Scientist: The target is a putative TetR family transcriptional regulator from Gordonia: METSAEPDKLRSRFLDAGMTVLARDGYSGFKQAAVCAEAGVTTGAFYHSFRNWKAFESELIGHWRVEATDRLVESARNVADPHERIRALISIALGLPHATERAIRTWAANDPEVHAALADVENARRSAIAEMGVELFGEATADRLASTAMLLLTGFENSTQPSLDDFKWAMDTFTAAALTMTGADQTSE

The starting minibinder is: MSDELITDFLRFLAVLSKARIRYFEDELERIARSGSGDGAEERYARRNLRDARRAYRRARRRLA

The predicted pose of the binder on its target:
């Protein structure tokens, strides 16, 4: 096994372990010992990959920020039909790592760097959602609908008893109502 | 609640239910075109369409 490949794989294992610990244990359980245990390695091995815990935190949040924005941007750019874009967006929202994101929201309340990263993700998501809606709703309405969609996601992620079914129902019902603003009901019975 | 407020609320429910009917009819048409058939997505859409149709009929009956 090549030694240069093992360090890259080990760093990725720690980043994956960090995301898992955040999802499983929340921010309160997000500790170096838990990350090392999840990764299946010693705490000494941690310092071969990361200078310190803060460096790991910064890299983990950076990793999440790139992943969290790339999915949404790709969806907006790869689908020409505006109704299909909405379906793709709902599918992406349902598949987000919601437990990890809940933990990141708690972490953000206690760390200005994480707060900034979270704000960047939220702004990128809102902008992409608004862009998808301009063709159907115009700029002002699309901005309002994008903000509302973000509130639904945040409310779901911060729920003490999250229900994916309830979130999907809310997103579908919100979308159904929003589409009446395009004149879709003009072909009414 | 006044009779006028109740009537306005029933109209709102009818409008929302009709929007959901249209939305899930479109979803079922899309699913049929993709050829995915009996999946969980189709079952979810059919359940919501049934629920929306029931809610619409109930609201319309009370408005009559």
């Amino acid at each position: 096994m090549e030694t240069s490949a093992e360090p890259d794989k080990l760093r990725s294992r720690f980043l994956d372990a960090g995301m898992t610990v955040l999802a499983r244990d929340g921010y309160s359980g997000f500790k170096q010992a838990a990350v090392c245990a999840e990764a299946g390695v010693t705490t000494g091995a941690f310092y071969h990959s990361f200078r310190n815990w803060k460096a790991f935190e910064s890299e983990l949040i950076g990793h999440w920020r790139v992943e969290a924005t790339d999915r949404l941007v790709e969806s907006a750019r790869n689908v020409a039909d505006p109704h299909e874009r909405i379906r793709a967006l709902i599918s992406i929202a349902l598949g987000l790592p919601h437990a990890t994101e809940r933990a990141i929201r708690t972490w953000a309340a206690n760390d200005p760097e994480v707060h900034a990263a979270l704000a960047d993700v939220e702004n990128a998501r809102r902008s992409a959602i608004a862009e998808m809606g301009v063709e159907l709703f115009g700029e002002a309405t699309a901005d309002r609908l994008a903000s509302t969609a973000m509130l639904l996601l945040t409310g779901f992620e911060n729920s003490t008893q999250p229900s994916l079914d309830d979130f999907k129902w809310a997103m579908d019902t919100f979308t159904a109502a929003a589409l009446t603003m395009t004149g879709a009901d003009q072909t009414s019975e | 609640m006044s009779d006028e407020l109740i009537t306005d609320f029933l109209r709102f429910l009818a409008v929302l239910s009709k929007a959901r009917i249209r939305y899930f009819e479109d979803e079922l048409e899309r699913i049929a075109r993709s050829g995915s058939g009996d999946g969980a997505e189709e079952r979810y859409a059919r359940r919501n369409l049934r629920d929306a149709r029931r809610a619409y009929r109930r609201a319309r009956r009370r408005l009559a």

Colleague: Every structure and effect on binding here is computed rather than measured.

Scientist: Does the binder with R22K, E27Y, R30F and N48T bind more tightly than the starting sequence?

Colleague: No, predicted binding is far weaker. In the starting binder, Arg22 hydrogen-bonds to the backbone of target Ala184, Glu27 and Arg30 lie against target Arg87, and Asn48 grazes target Trp169. The variant has no reliable placement. Losing Glu27's salt bridge to Arg87 may hurt, but no single substitution can be blamed.

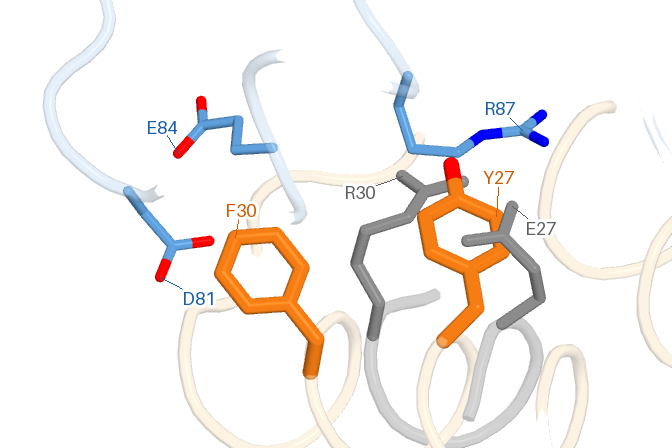
Binder R30F and E27Y near target Asp81, Glu84 and Arg87, with old side chains gray, new ones orange and target residues blue. The close-ups each come from a single predicted structure, whose polar contacts are dashed; the description keeps to bonds found in a majority of the models.

Scientist: If I introduce V15F, does binding go down?

Colleague: No, it is predicted to hold about steady. Binder Val15 has no lasting contact, whereas phenylalanine reaches target Ala177, Thr180 and Met181, and binder Ala19 also gains contact with Thr180. The added contact brings no clear benefit, so the parent sequence stays.

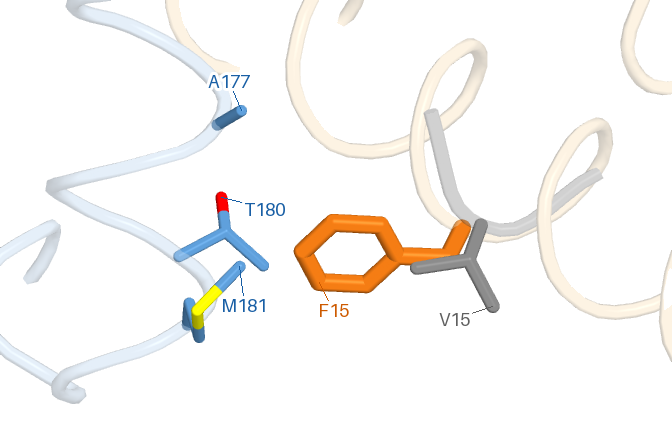
Binder V15F beside target Ala177, Thr180 and Met181.

Scientist: Do L5E, R22E, D26S and R33E together reduce the binder's hold?

Colleague: Yes, the modelled hold is greatly reduced, with no dependable bound arrangement. Of these binder residues, only Arg22 has a steady contact, to target Ala184. The added negative charge might disfavor a site rich in acidic residues, though the contacts cannot establish that.

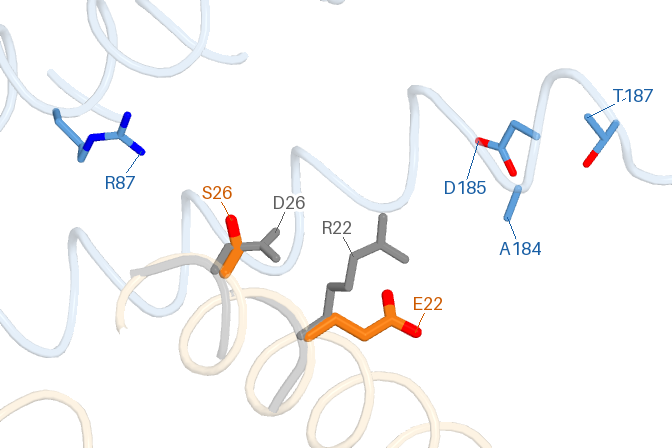
Binder R22E and D26S with target Arg87, Ala184, Asp185 and Thr187.

Scientist: What does R20V do to the strength of the complex?

Colleague: It weakens the predicted complex severely. Binder Arg20, on the first helix, lies against target Trp169 and Thr173 and hydrogen-bonds to the latter. Valine is short and its side chain cannot form that bond, which probably explains why the variant finds no convincing fit.

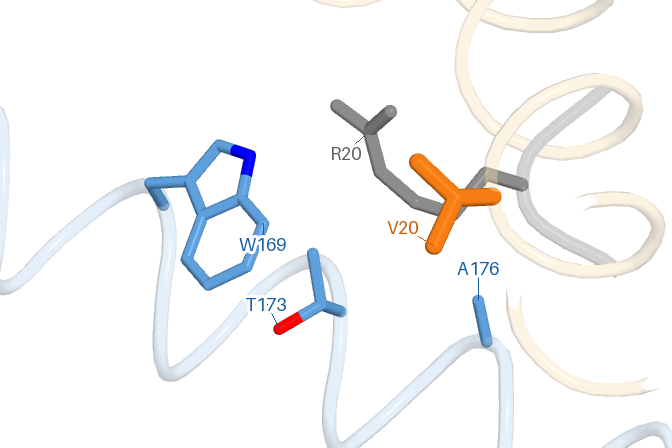
Binder R20V beside target Trp169, Thr173 and Ala176.

Scientist: Does the F24R variant bind more tightly than the parent sequence?

Colleague: No, computed binding is far weaker, and the binder's position becomes uncertain. Binder Phe24 rests against target Asp172. Arginine might seem a natural partner for aspartate, but binder Tyr23 and Tyr44 already hydrogen-bond to it, and the phenylalanine ring may support that arrangement.

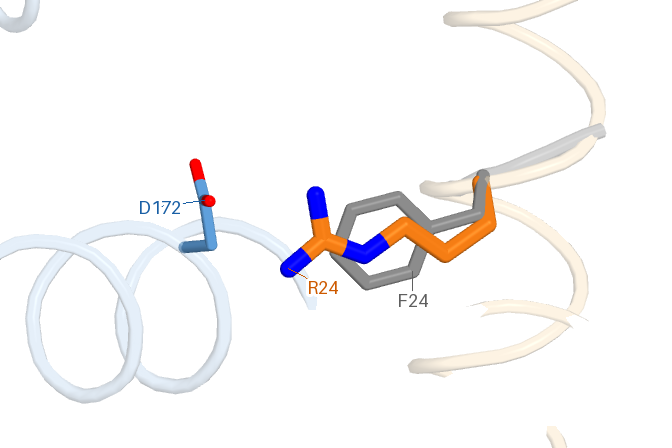
Binder F24R, laid onto the earlier design's pose, beside target Asp172.

Scientist: So if I introduce A19L, does binding go down?

Colleague: Yes, it drops sharply in the prediction. Binder Ala19 sits against Ala176 on a target helix, and the leucine variant cannot be placed reliably. Facing alanines let helices approach closely, so leucine probably needs more room than is available.

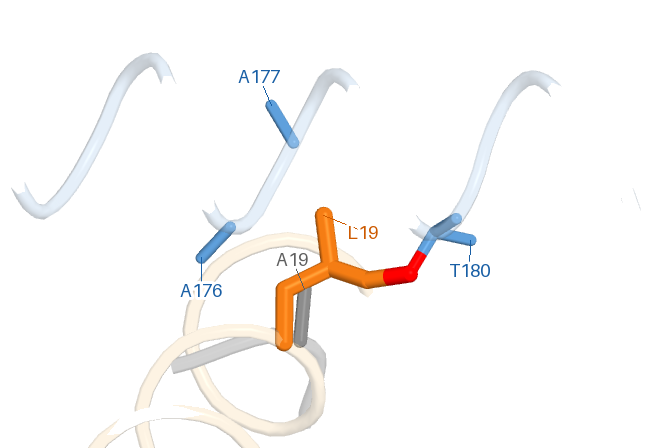
Binder A19L opposite target Ala176, Ala177 and Thr180.

Scientist: Does R30W reduce how well the binder holds on?

Colleague: No, the predicted hold becomes firmer, and R30W enters the parent sequence. Binder Arg30 lies against target Arg87, putting two positive charges close together. Tryptophan keeps the contact, and the gain plausibly comes from removing that repulsion while offering arginine a broad aromatic face.

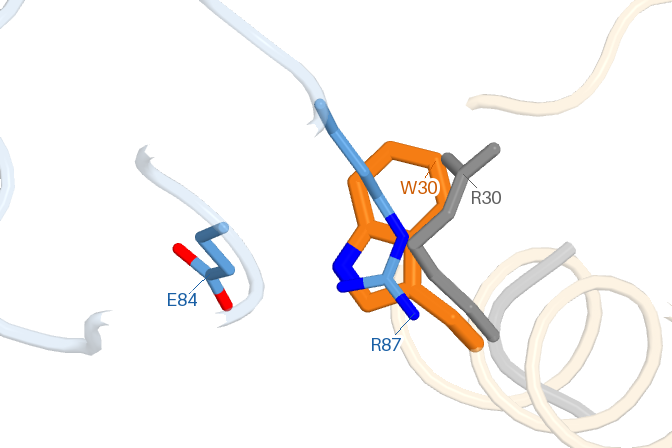
Binder R30W beside target Glu84 and Arg87.

Scientist: What do L16F, K18T, F24L and E27D do to the strength of the complex?

Colleague: They weaken it greatly in the model. In the parent sequence, Leu16 touches target Thr173, Lys18 brushes target Glu189, Phe24 meets target Asp172, and Glu27 pairs with target Arg87. With no trustworthy structure for the variant, and four changes at once, the cause remains open.

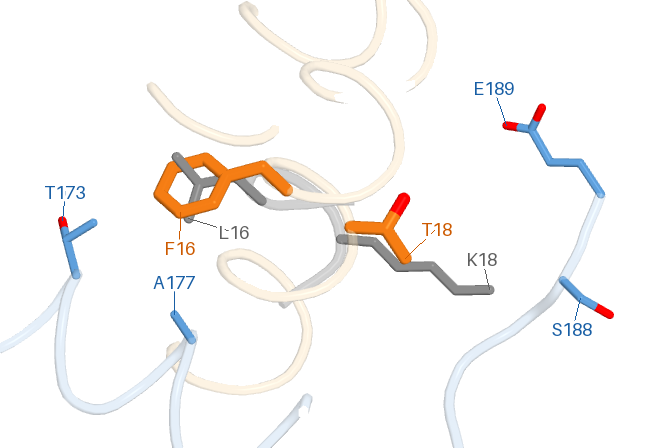
Binder L16F and K18T with target Thr173, Ala177, Ser188 and Glu189.

Scientist: Does a variant with R20S, R22F, Y23F and E27F bind more tightly?

Colleague: No, binding is expected to be far weaker, and no clear docking emerges. Binder Arg22 has no steady contact in this parent sequence, but the other substitutions remove the groups that link binder Arg20, Tyr23 and Glu27 to target Thr173, Asp172 and Arg87, respectively. Any of those polar losses could matter.

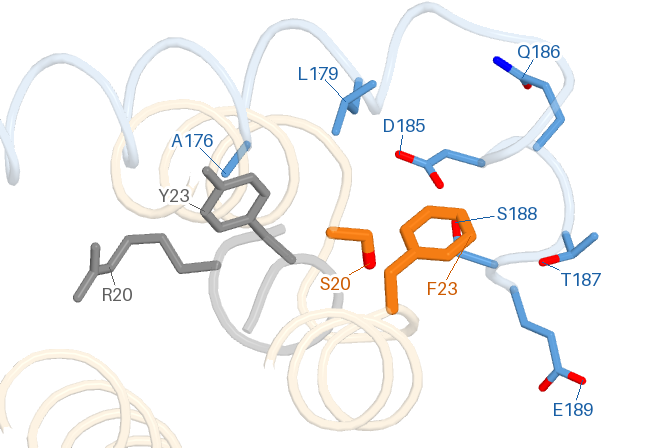
Binder Y23F and R20S, laid onto the earlier design's pose, with target residues including Ala176, Leu179 and Gln186.

Scientist: If I introduce E27F alone, does binding go down?

Colleague: Yes, predicted binding drops. Binder Phe27 still touches target Arg87 but cannot form glutamate's salt bridge. A new hydrogen bond from binder Trp30 to target Glu84 does not make up the difference, suggesting that position 27 benefits from negative charge.

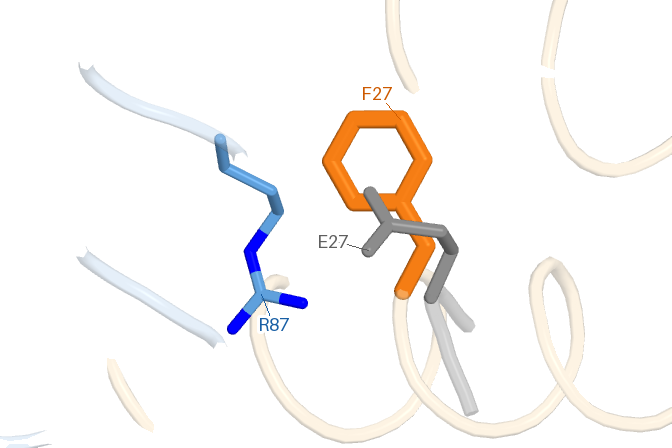
Binder E27F beside target Arg87.

Scientist: Does S36K loosen the binder's hold?

Colleague: No, the computed hold is essentially unaffected. Position 36 lies in a binder loop, where neither serine nor lysine makes a consistent target contact in this comparison. The parent sequence keeps serine.

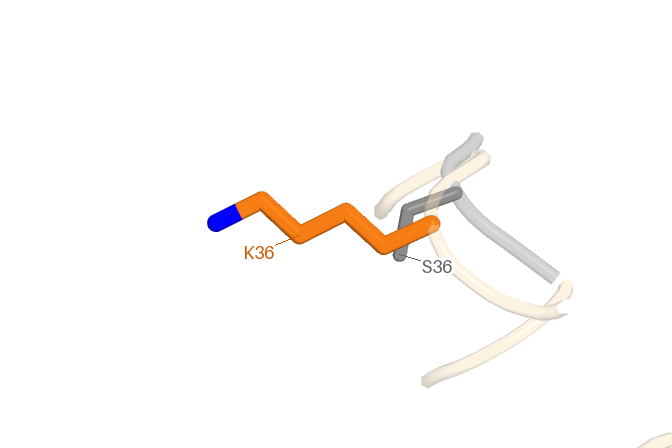
Binder S36K, with no target residue close enough to be drawn.

Scientist: What do V15F, S36K, G37A and A45S together do to the complex?

Colleague: They strengthen it in the prediction, and all four join the parent sequence. Unlike valine, binder Phe15 reaches target Thr180 and Met181. Binder Ala19 also gains contact with Thr180, and binder Arg22 forms a salt bridge with target Asp185. The binder's loop positions 36 and 37 and second-helix position 45 have no steady contact before or after. V15F and S36K each change little alone, so no single substitution earns the credit.

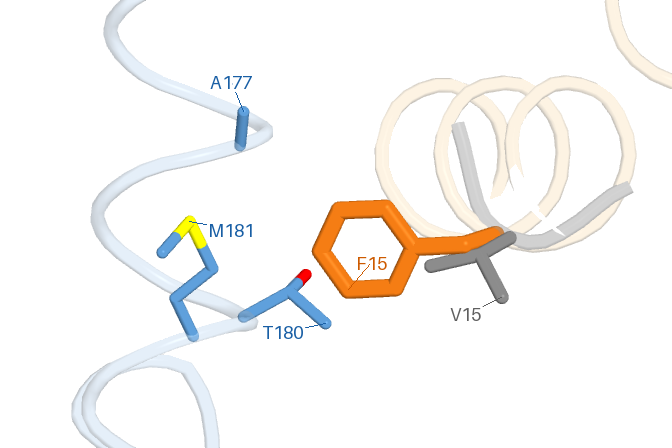
Binder V15F with target Ala177, Thr180 and Met181.

Scientist: Does the Y44E variant bind more tightly than this parent sequence?

Colleague: No, modelled binding is far weaker, leaving the binder without a settled position. Tyr44, on its second helix, leans on target Lys168 and hydrogen-bonds to target Asp172. Glutamate could in principle pair with the lysine, but it gives up the ring and hydroxyl and may repel the aspartate.

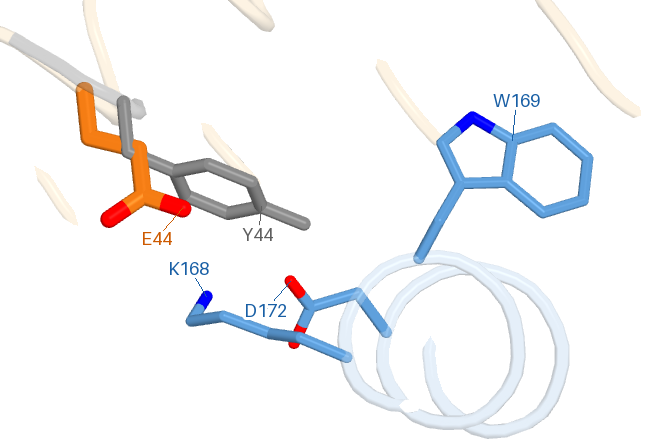
Binder Y44E near target Lys168, Trp169 and Asp172.

Scientist: And if I introduce A19Q, does binding go down?

Colleague: Yes, it is predicted to fall steeply. Binder Ala19 now nestles against target Ala176 and Thr180, and glutamine yields no credible complex. Since polar glutamine and nonpolar leucine both do poorly, size looks like the shared problem.

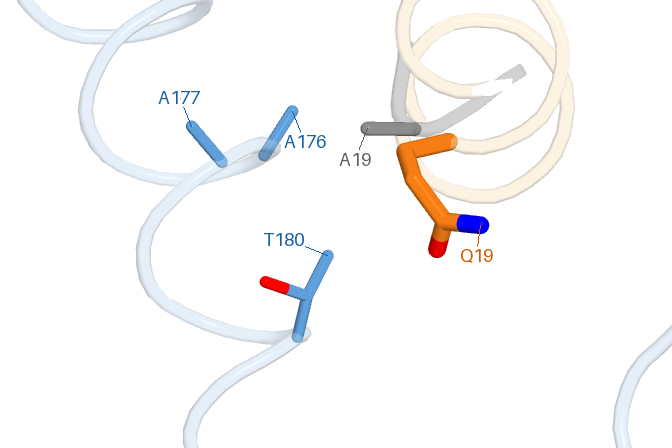
Binder A19Q opposite target Ala176, Ala177 and Thr180.

Scientist: Does A19R reduce the hold on the target?

Colleague: Yes, the computed hold is much reduced, and the binding geometry is unresolved. A long, charged side chain replaces the binder methyl group that faces target Ala176 and Thr180, again consistent with a tight space.

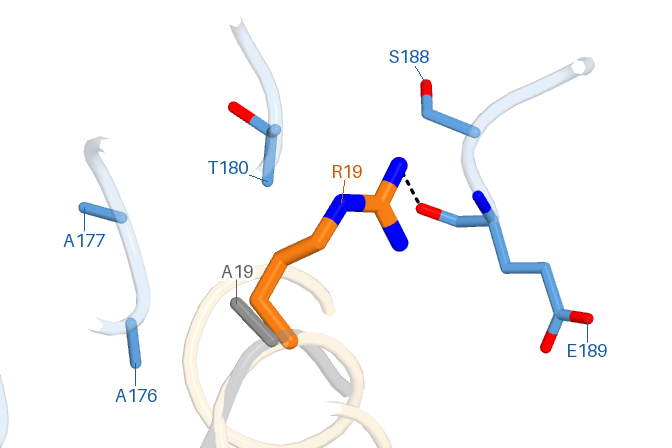
Binder A19R with target Ala176, Ala177, Thr180, Ser188 and Glu189.

Scientist: What does E27D alone do to the strength of the complex?

Colleague: It strengthens the predicted complex and is carried forward. Binder Asp27 keeps the salt bridge with target Arg87, but now rests against target His83 instead and hydrogen-bonds to it. The shorter acid seems to suit both partners. E27D is also in the much weaker variant with L16F, K18T and F24L, so a group's result can hide a useful substitution.

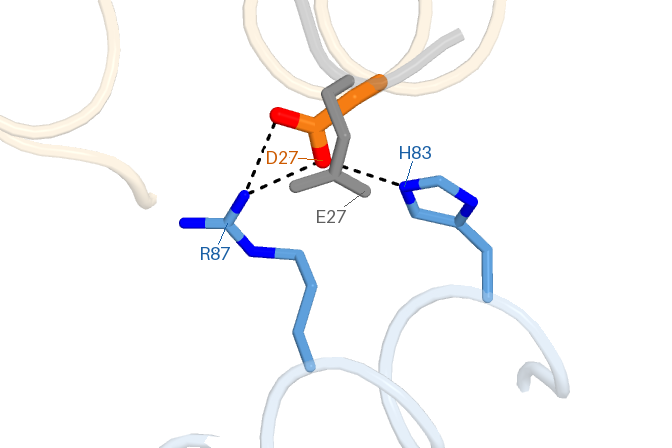
Binder E27D beside target His83 and Arg87.

Scientist: Does a variant with D26E, D27E, E41P and Y44W bind more tightly?

Colleague: No, predicted binding is weaker. Binder position 26 only skims the target either way. Binder Glu27 keeps the bridge to target Arg87 but loses target His83, while E41P removes another bridge to Arg87 and may disturb the binder's second helix. Binder Trp44 retains tyrosine's contacts with target Lys168 and Asp172 and adds Asp165 and Trp169. The losses apparently outweigh any gain, though the effects cannot be separated.

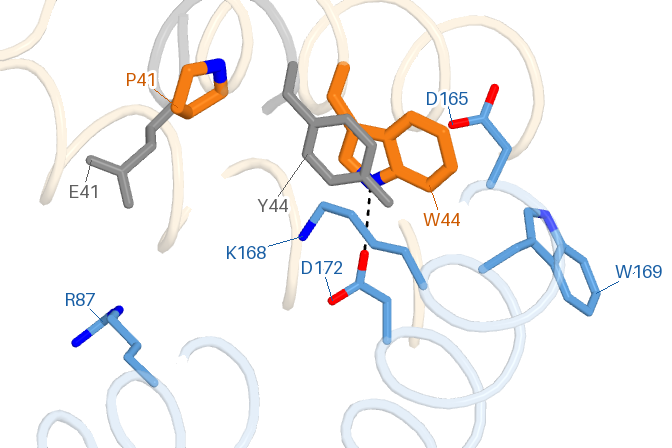
Binder Y44W and E41P with target Arg87, Asp165, Lys168, Trp169 and Asp172.

Scientist: Which design is best overall?

Colleague: The one carrying V15F, E27D, R30W, S36K, G37A and A45S, which has a confidently modelled interface and is predicted to bind far better than the start: MSDELITDFLRFLAFLSKARIRYFEDDLEWIARSGKADGAEERYSRRNLRDARRAYRRARRRLA

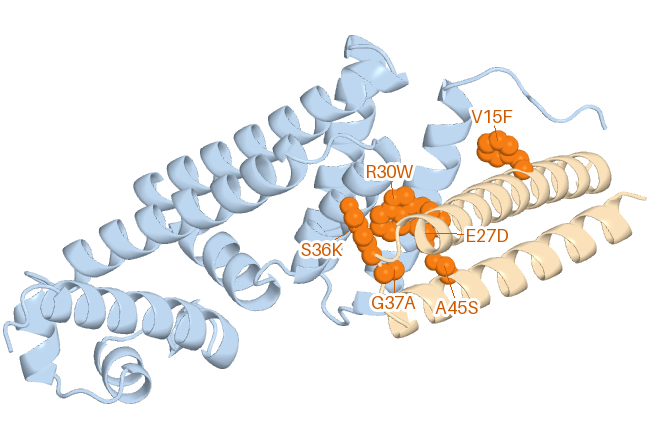
The whole final complex, with the target pale blue, the binder pale orange and side chains that differ from the start as orange spheres.

Scientist: What does this target want from a binder?

Colleague: Along the target helix from Lys168 to Thr180, the predictions favor a close fit. The binder supplies small Ala19 opposite target Ala176, long, hydrogen-bonding Arg20 against target Trp169 and Thr173, and nonpolar Phe15 and Leu16 against target Thr180 and Thr173. Aromatic Tyr23, Phe24 and Tyr44 on the binder surround target Asp172, with both tyrosines hydrogen-bonding to it, although Tyr23, like Leu16, is never changed alone.

Around target His83 and Arg87, they favor a short acid at binder position 27 and an aromatic tryptophan at 30. In the final model, binder Glu41 also forms a salt bridge with target Arg87, and binder Lys36 with target Glu84, though neither bridge has a demonstrated benefit of its own.

The predictions argue against enlarging binder Ala19, shortening Arg20 to valine, putting arginine at 24 or glutamate at 44, and removing the negative charge at 27. They appear to reward matching size and charge more than simply adding contact.